How does a small protein get a grip on a surface where charged and oily groups sit side by side? The site here, on an HNH endonuclease from Mycobacteriaceae, includes a strand in which arginines alternate with glutamate and serine, followed by a tryptophan. A binder has to offer partners to the polar groups it covers while also accommodating that large ring.

The target sequence is: MIRREQQGRQELRKAQRTAAAEIASERGSYRPPRRNACRERSWESAADDANTVRLENRTWHLGKHLTEFVINAQVLTAEGWRTIEYVDCCHGSCHHHPQNGADPRHIARLDAIQDVTEAFRLAQDLMYERLRIIRR

The starting design, an 85-residue minibinder, is: MKVALLKPIGENKSKMEIIEVSSLEEAKEIARKYGLALMILKIGDKKVYYIGDPNQPIMVIDGKDKAAFFYNDEEFEEYIIEVLK

Predicted starting complex, target first:
Amino acid sequence: MIRREQQGRQELRKAQRTAAAEIASERGSYRPPRRNACRERSWESAADDANTVRLENRTWHLGKHLTEFVINAQVLTAEGWRTIEYVDCCHGSCHHHPQNGADPRHIARLDAIQDVTEAFRLAQDLMYERLRIIRR
Amino acid sequence: MKVALLKPIGENKSKMEIIEVSSLEEAKEIARKYGLALMILKIGDKKVYYIGDPNQPIMVIDGKDKAAFFYNDEEFEEYIIEVLK
């Protein structure tokens, strides 16, 4: 009799739907336009007086709207600046990628283009805090 | 090389100075002195440099006798490109 096997498959499908719903709740519906359709800005923010630790900021705009960003925390080495931690946006979510190889940390859900600006402010605050830890 | 130095003087308003620098590194040092950043704009195949506050939209540049007004960042960017030609 196969009813118990069918019941087990139903429970598995139910668990899969629950996991998919949880992932969907962390990711918003916003998708950025292609970067080559946007205006790019970049600049550096020094975190120390000697300019050996910094943020490298890259932003993309379409019209008045911030559409995407990347923030790289960088340290100066003998071979130049090296990115050690970063924040980016991926598929309706903004994540911090820590140096220690830990899983990316969720910062913000992005459902509409106007959410990107607030996510950028949150990401900047996070990355300045990370730089204080790294600079020690 | 020529770089526009945009010193904030109010909400969304800056005063512009055109300065001559020998390198991008000199421009970055000047920017840090004023608590500002060297901004790199990439618009198509054009690349333009100015010193300003990365967190301040610029709607007004106050000149000697006249101010320049912008409705958006695109107008500001076109203005800076033209000024630095």

Nothing here is measured in a lab: structures and outcomes alike come from computation.

At the outset, the binder's third strand pairs with the target's, its I40 and K42 making backbone hydrogen bonds to target S42 and E40. Binder A37, M39 and P54 lie against target W43. Acidic residues on the binder's second helix meet target R39 and R41, and K28 on its first helix forms a salt bridge with target E44. Each variant makes changes to the binder and is compared with the current lead, initially this design.

The variant with I40K in the third strand and P54W in a loop is predicted to be neutral, and neither change is kept. Lysine preserves the bond to target S42, which needs only the backbone. The tryptophan retains proline's contact with target W43, reaches target F120 and hydrogen-bonds to the backbone of target R41. The contacts don't explain why this brings no gain.

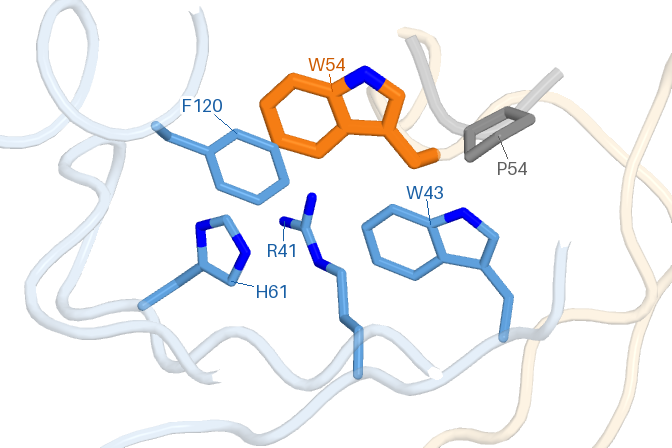
P54W beside target R41, W43, H61 and F120, with the old side chain gray, the new one orange and target residues blue. Each close-up shows one of several predicted models, with close polar atoms joined by dashes; only those that persist from model to model count as bonds in the text.

I43W in the third strand and D73S in the second helix are together predicted to strengthen binding, making this variant the current lead. Where isoleucine only grazed target R39, tryptophan rests against it, and an aromatic ring is a good partner for arginine's flat, charged tip. That may outweigh the loss of the salt bridges from binder D73 to target R41 and from binder E74 to target R39.

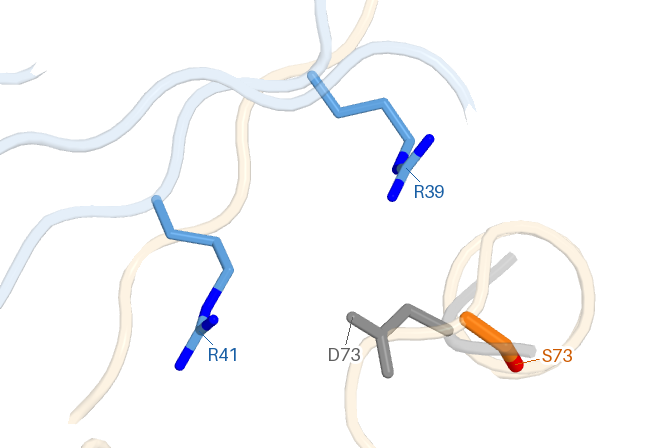
D73S with target R39 and R41.

Next come I40E and the loop change N55W. The variant ranks higher, and both are carried forward. Glutamate adds a hydrogen bond to target S42 on top of the backbone pairing. Binder N55 only brushed target Q124, whereas tryptophan lies against target W43, F120 and Q124, plausibly shielding the aromatic patch from water. Either change could be responsible. In this lead, binder E74 again forms a salt bridge with target R39.

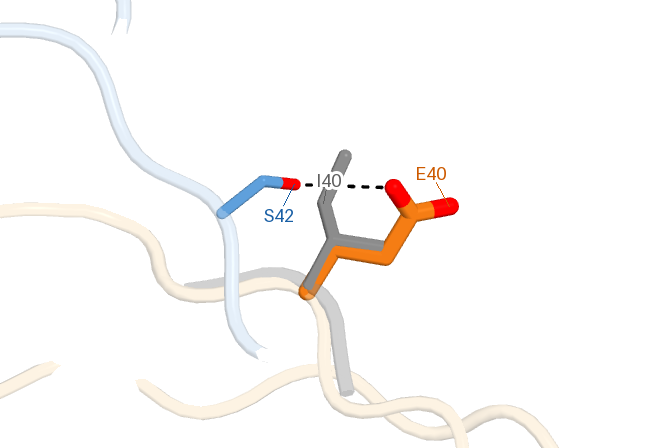
I40E next to target S42.

With K42T in the third strand and N72Y in the loop before the second helix, predicted binding is much weaker. Threonine keeps the backbone bond to target E40 but no longer lies along that residue as the longer lysine did. Tyrosine gives up asparagine's light touch on target K64. The binder also settles differently, pulling its E77 off target R39 and loosening E74, so the cost may be largely indirect.

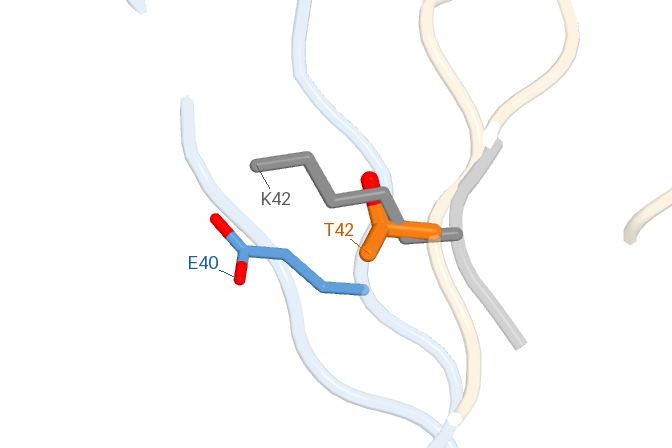
K42T alongside target E40.

Pairing N72D with the second-helix change E74A is predicted to be strongly deleterious. Both new side chains touch target K64, but alanine cannot replace glutamate's salt bridge to target R39 or its contact with target G63. Binder E77 also lies less closely against that arginine. A new acid near the lysine apparently does not make up for losing one at the arginine.

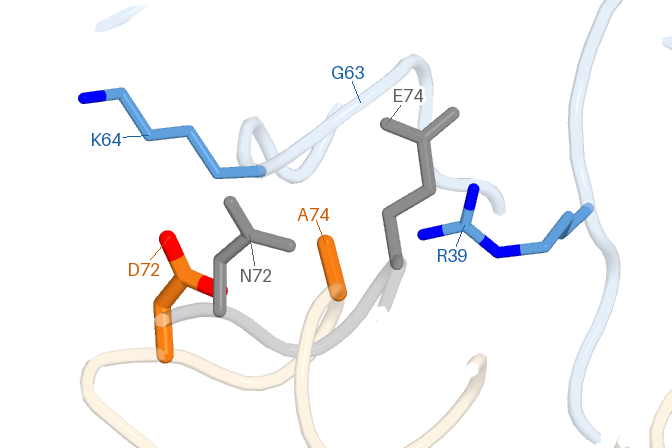
E74A and N72D with target R39, G63 and K64.

A variant carrying P54E and E74W ranks far lower. No reliable placement of the binder emerges, so only the old contacts can guide an explanation. The changes put a charge where proline met target W43 and a bulky, neutral ring where glutamate paired with target R39. Either could be disruptive.

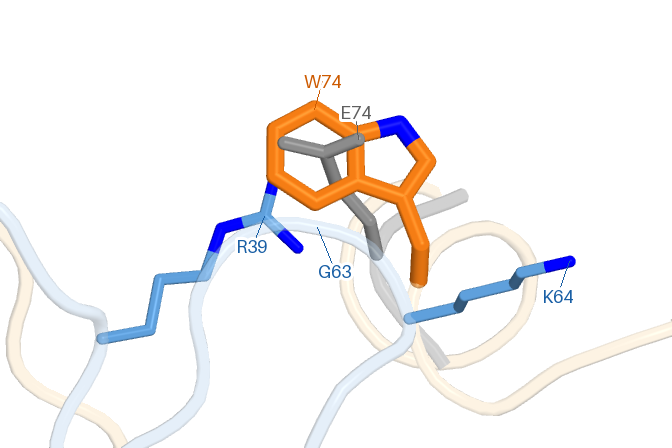
E74W near target R39, G63 and K64.

M39S and W43Q in the third strand, plus W55Q in the loop, give a binder predicted to bind much worse. Methionine had rested against target R41 and W43, while serine offers just a hydrogen bond to R41. Binder Q43 still contacts target R39, but Q55 leaves the aromatic patch. Despite small gains elsewhere, trading so much nonpolar surface for polar groups probably costs too much.

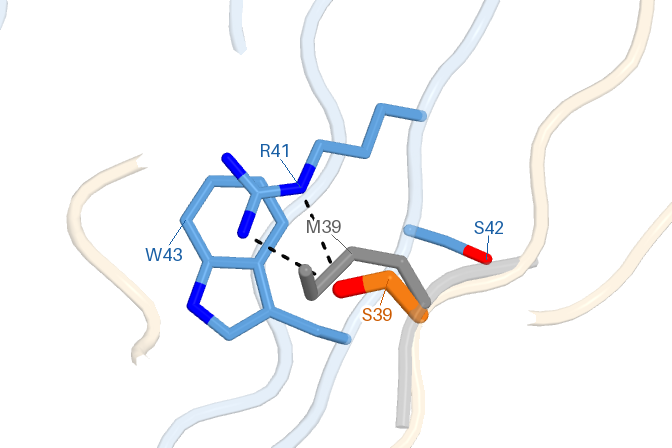
M39S with target R41, S42 and W43.

The combination of N72D, S73F and E74I is predicted to weaken binding greatly. Binder position 72 stays at the fringe of target K64. Phenylalanine loses the hydrogen bond that serine makes to target R39 in the current lead. Isoleucine still fits against target R39 and G63 but cannot form a salt bridge, which suggests that filling the space is not enough here.

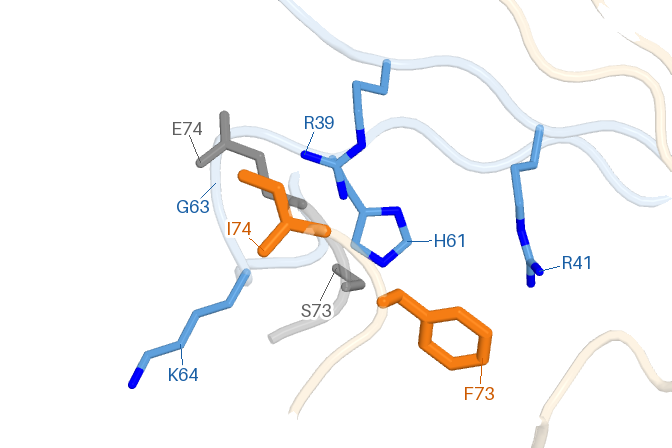
E74I and S73F among target R39, R41, H61, G63 and K64.

When N72D is joined by E77K on the second helix, the variant ranks much lower. Binder E77 had a salt bridge to target R39, and the lysine finds no lasting partner. The binder moves, leaving its D72 just within reach of target G63. Repulsion between lysine and the target's arginines is a likely cause.

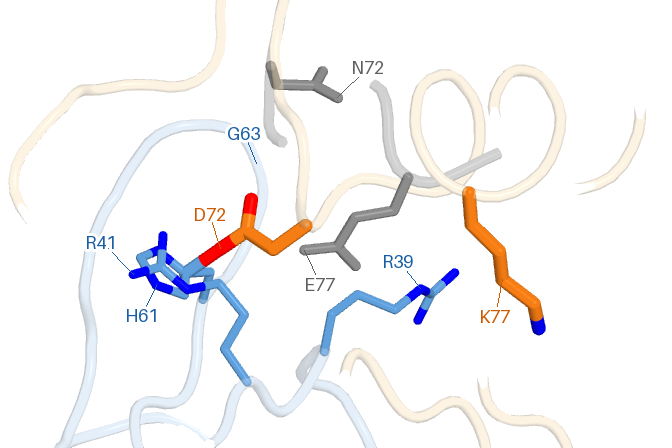
N72D and E77K with target R39, R41, H61 and G63, the old binder overlaid on the new pose.

For E40L and L41R in the third strand, together with N72D, predicted binding is weaker. Leucine keeps the backbone pairing with target S42 but drops the additional hydrogen bond. Binder L41 only skimmed the target, and its replacement brings a positive charge against target R41. That target arginine loses a hydrogen bond from binder Y50 and gains one from S73, while binder D72 makes no lasting contact. Crowding like charges may contribute, though N72D has accompanied several setbacks and cannot be cleared.

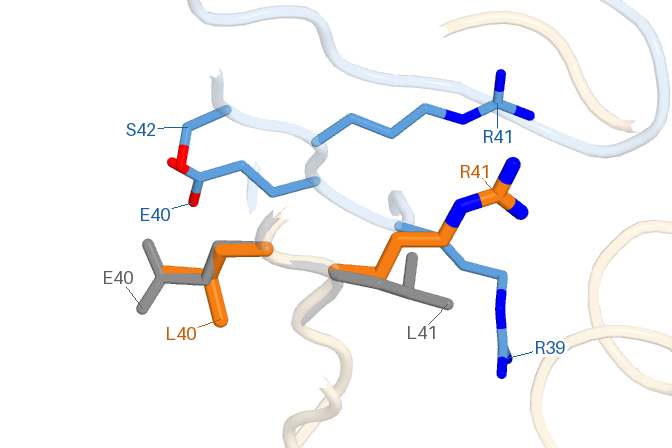
E40L and L41R facing target R39, E40, R41 and S42.

L41Y with E77R is predicted to be highly deleterious, and the binder's position becomes uncertain. Arginine removes the acid that paired with target R39, echoing the earlier charge reversal at binder position 77. Tyrosine also adds bulk right beside the target strand, so the two effects cannot be separated.

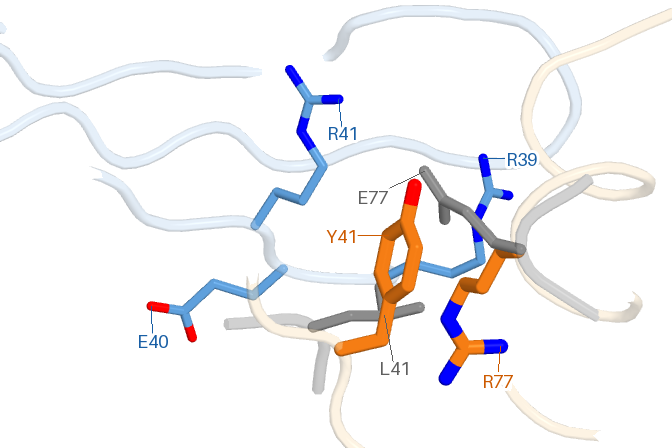
E77R and L41Y with target R39, E40 and R41, the variant overlaid on the earlier design's pose.

The trio A37G, E40Q and P54L ranks far below the current lead, again without a dependable model of the complex. Binder A37 and P54 both bordered target W43. Glycine removes a methyl group and can loosen a strand, while leucine gives up proline's rigidity. Glutamine could in principle still bond to target S42, making it the less obvious suspect.

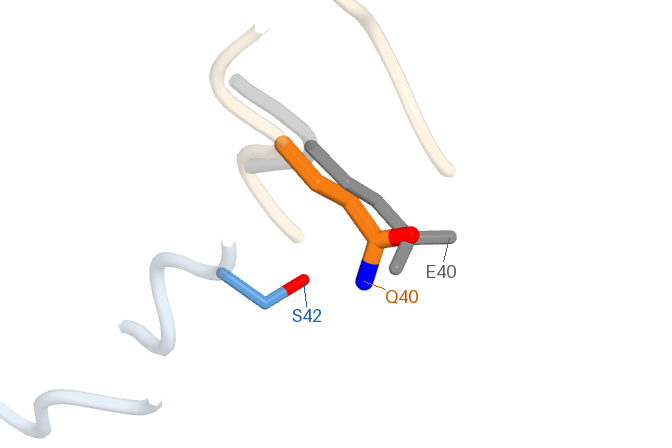
E40Q by target S42, the variant overlaid on the earlier design's pose.

K42A, the fourth-strand change Y50H and E74R are together predicted to weaken binding sharply. The complex is too uncertain for new contacts to be read. In the current lead, binder K42 lies along target E40, Y50 hydrogen-bonds to target R41, and E74 pairs with target R39. All are put at risk, and the new arginine would be expected to repel target R39.

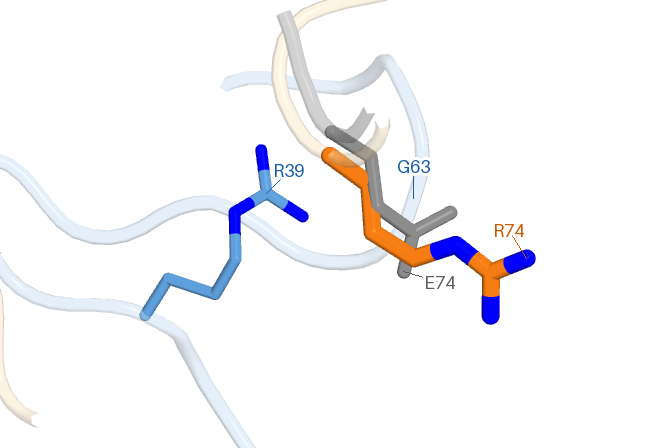
E74R with target R39 and G63, the variant overlaid on the earlier design's pose.

With the loop changes Q56P and Y71E and the helix change E77D, the binder is predicted to bind better and becomes the current lead. Aspartate keeps the salt bridge to target R39 and also engages target R41, so the shorter acid may be better placed between them. Binder P56 just brushes target R41, and position 71 makes no lasting contact before or after. The gain comes despite binder E40 losing its extra bond to target S42, P54 its bond to target R41, and W55 its contact with target Q124.

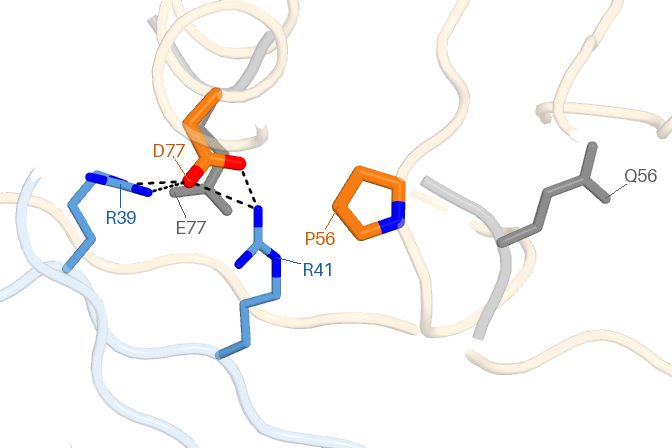
E77D and Q56P with target R39 and R41.

Introducing L41E, P54K and E74D makes predicted binding far weaker. Locally, each looks reasonable. Binder E41 gains a salt bridge to target R41, K54 stays against target W43 and bonds to Q124, and D74 still pairs with target R39, though it no longer reaches G63. However, binder D77 loses target R41, S73 loses R39, and N72 loses K64. The new interactions seem to come at the expense of the existing network.

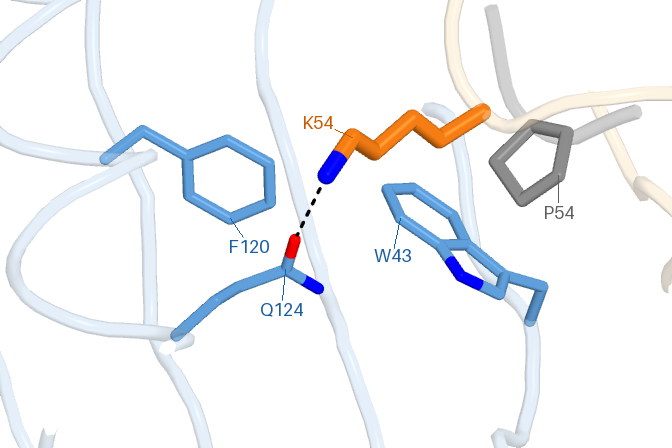
P54K with target W43, F120 and Q124.

The variant with K28R and W43D ranks much lower. Arginine preserves the salt bridge to target E44. Aspartate replaces the binder's tryptophan with a salt bridge to target R39, and the third strand gains some contacts, but binder S73 and E74 both let go of that arginine. The new acid may compete with the helix for the same partner.

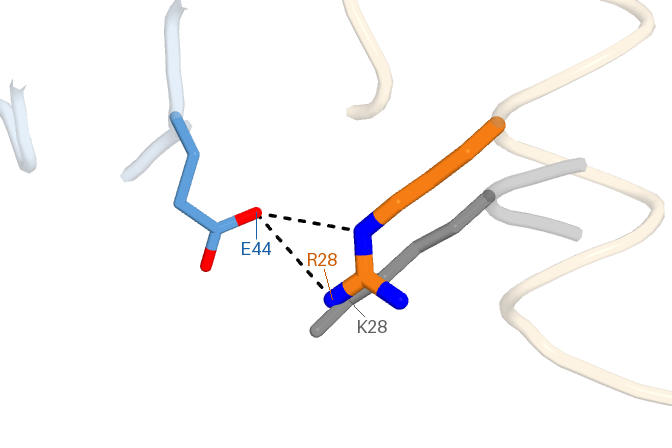
K28R opposite target E44.

E40H and P56W leave predicted binding about the same, and the current lead stands. Histidine maintains the backbone pairing with target S42, as every residue with a readable model at that position has. Tryptophan loses proline's faint contact with target R41 and finds no other, which fits a peripheral role for binder position 56.

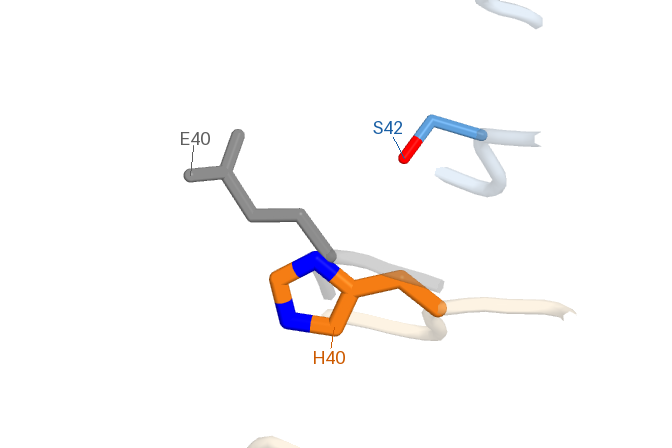
E40H next to target S42.

W55N with P56A is predicted to be neutral and is not adopted. Alanine grazes target R41 much as proline did, while asparagine gives up the contact with target F120. That loss has little apparent cost, suggesting that binder W55 is dispensable in this lead, whatever it contributed earlier.

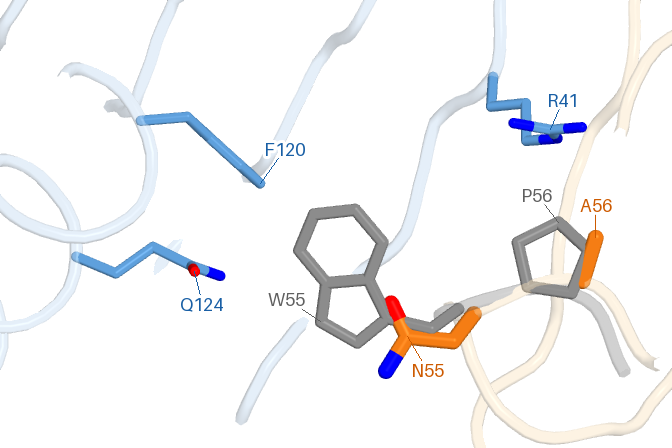
W55N and P56A with target R41, F120 and Q124.

The best design overall carries I40E, I43W, N55W, Q56P, Y71E, D73S and E77D. It ranks far higher than the start, and its interface is predicted with confidence.

Its sequence is: MKVALLKPIGENKSKMEIIEVSSLEEAKEIARKYGLALMELKWGDKKVYYIGDPWPPIMVIDGKDKAAFFENSEEFDEYIIEVLK

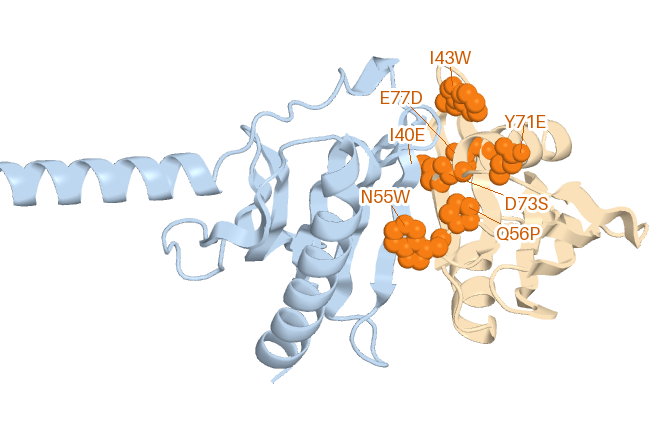
The final complex, with the target pale blue, the binder pale orange and side chains that differ from the start as orange spheres.

The predictions favor a binder that pairs with the target strand and surrounds target R39. Binder positions 40 and 42 supply the backbone bonds. Position 40 accepts varied side chains, while lysine remains the best-supported choice at 42. Around target R39, the favored set is tryptophan at binder position 43, serine at 73, glutamate at 74 and an acid at 77, where aspartate also reaches target R41. Binder A37, M39 and P54 give target W43 a nonpolar surface, and K28 supplies a positive partner for target E44. Positions 55 and 56 look more forgiving.

Because the changes always come in groups, these preferences are inferences. With that caution, the predictions argue against positive charge at binder positions 41, 74 and 77, removing the acid at 74, replacing N72, stripping away nonpolar contact with target W43, and adding acids at 41 or 43 that may draw the target's arginines away from the binder's second helix.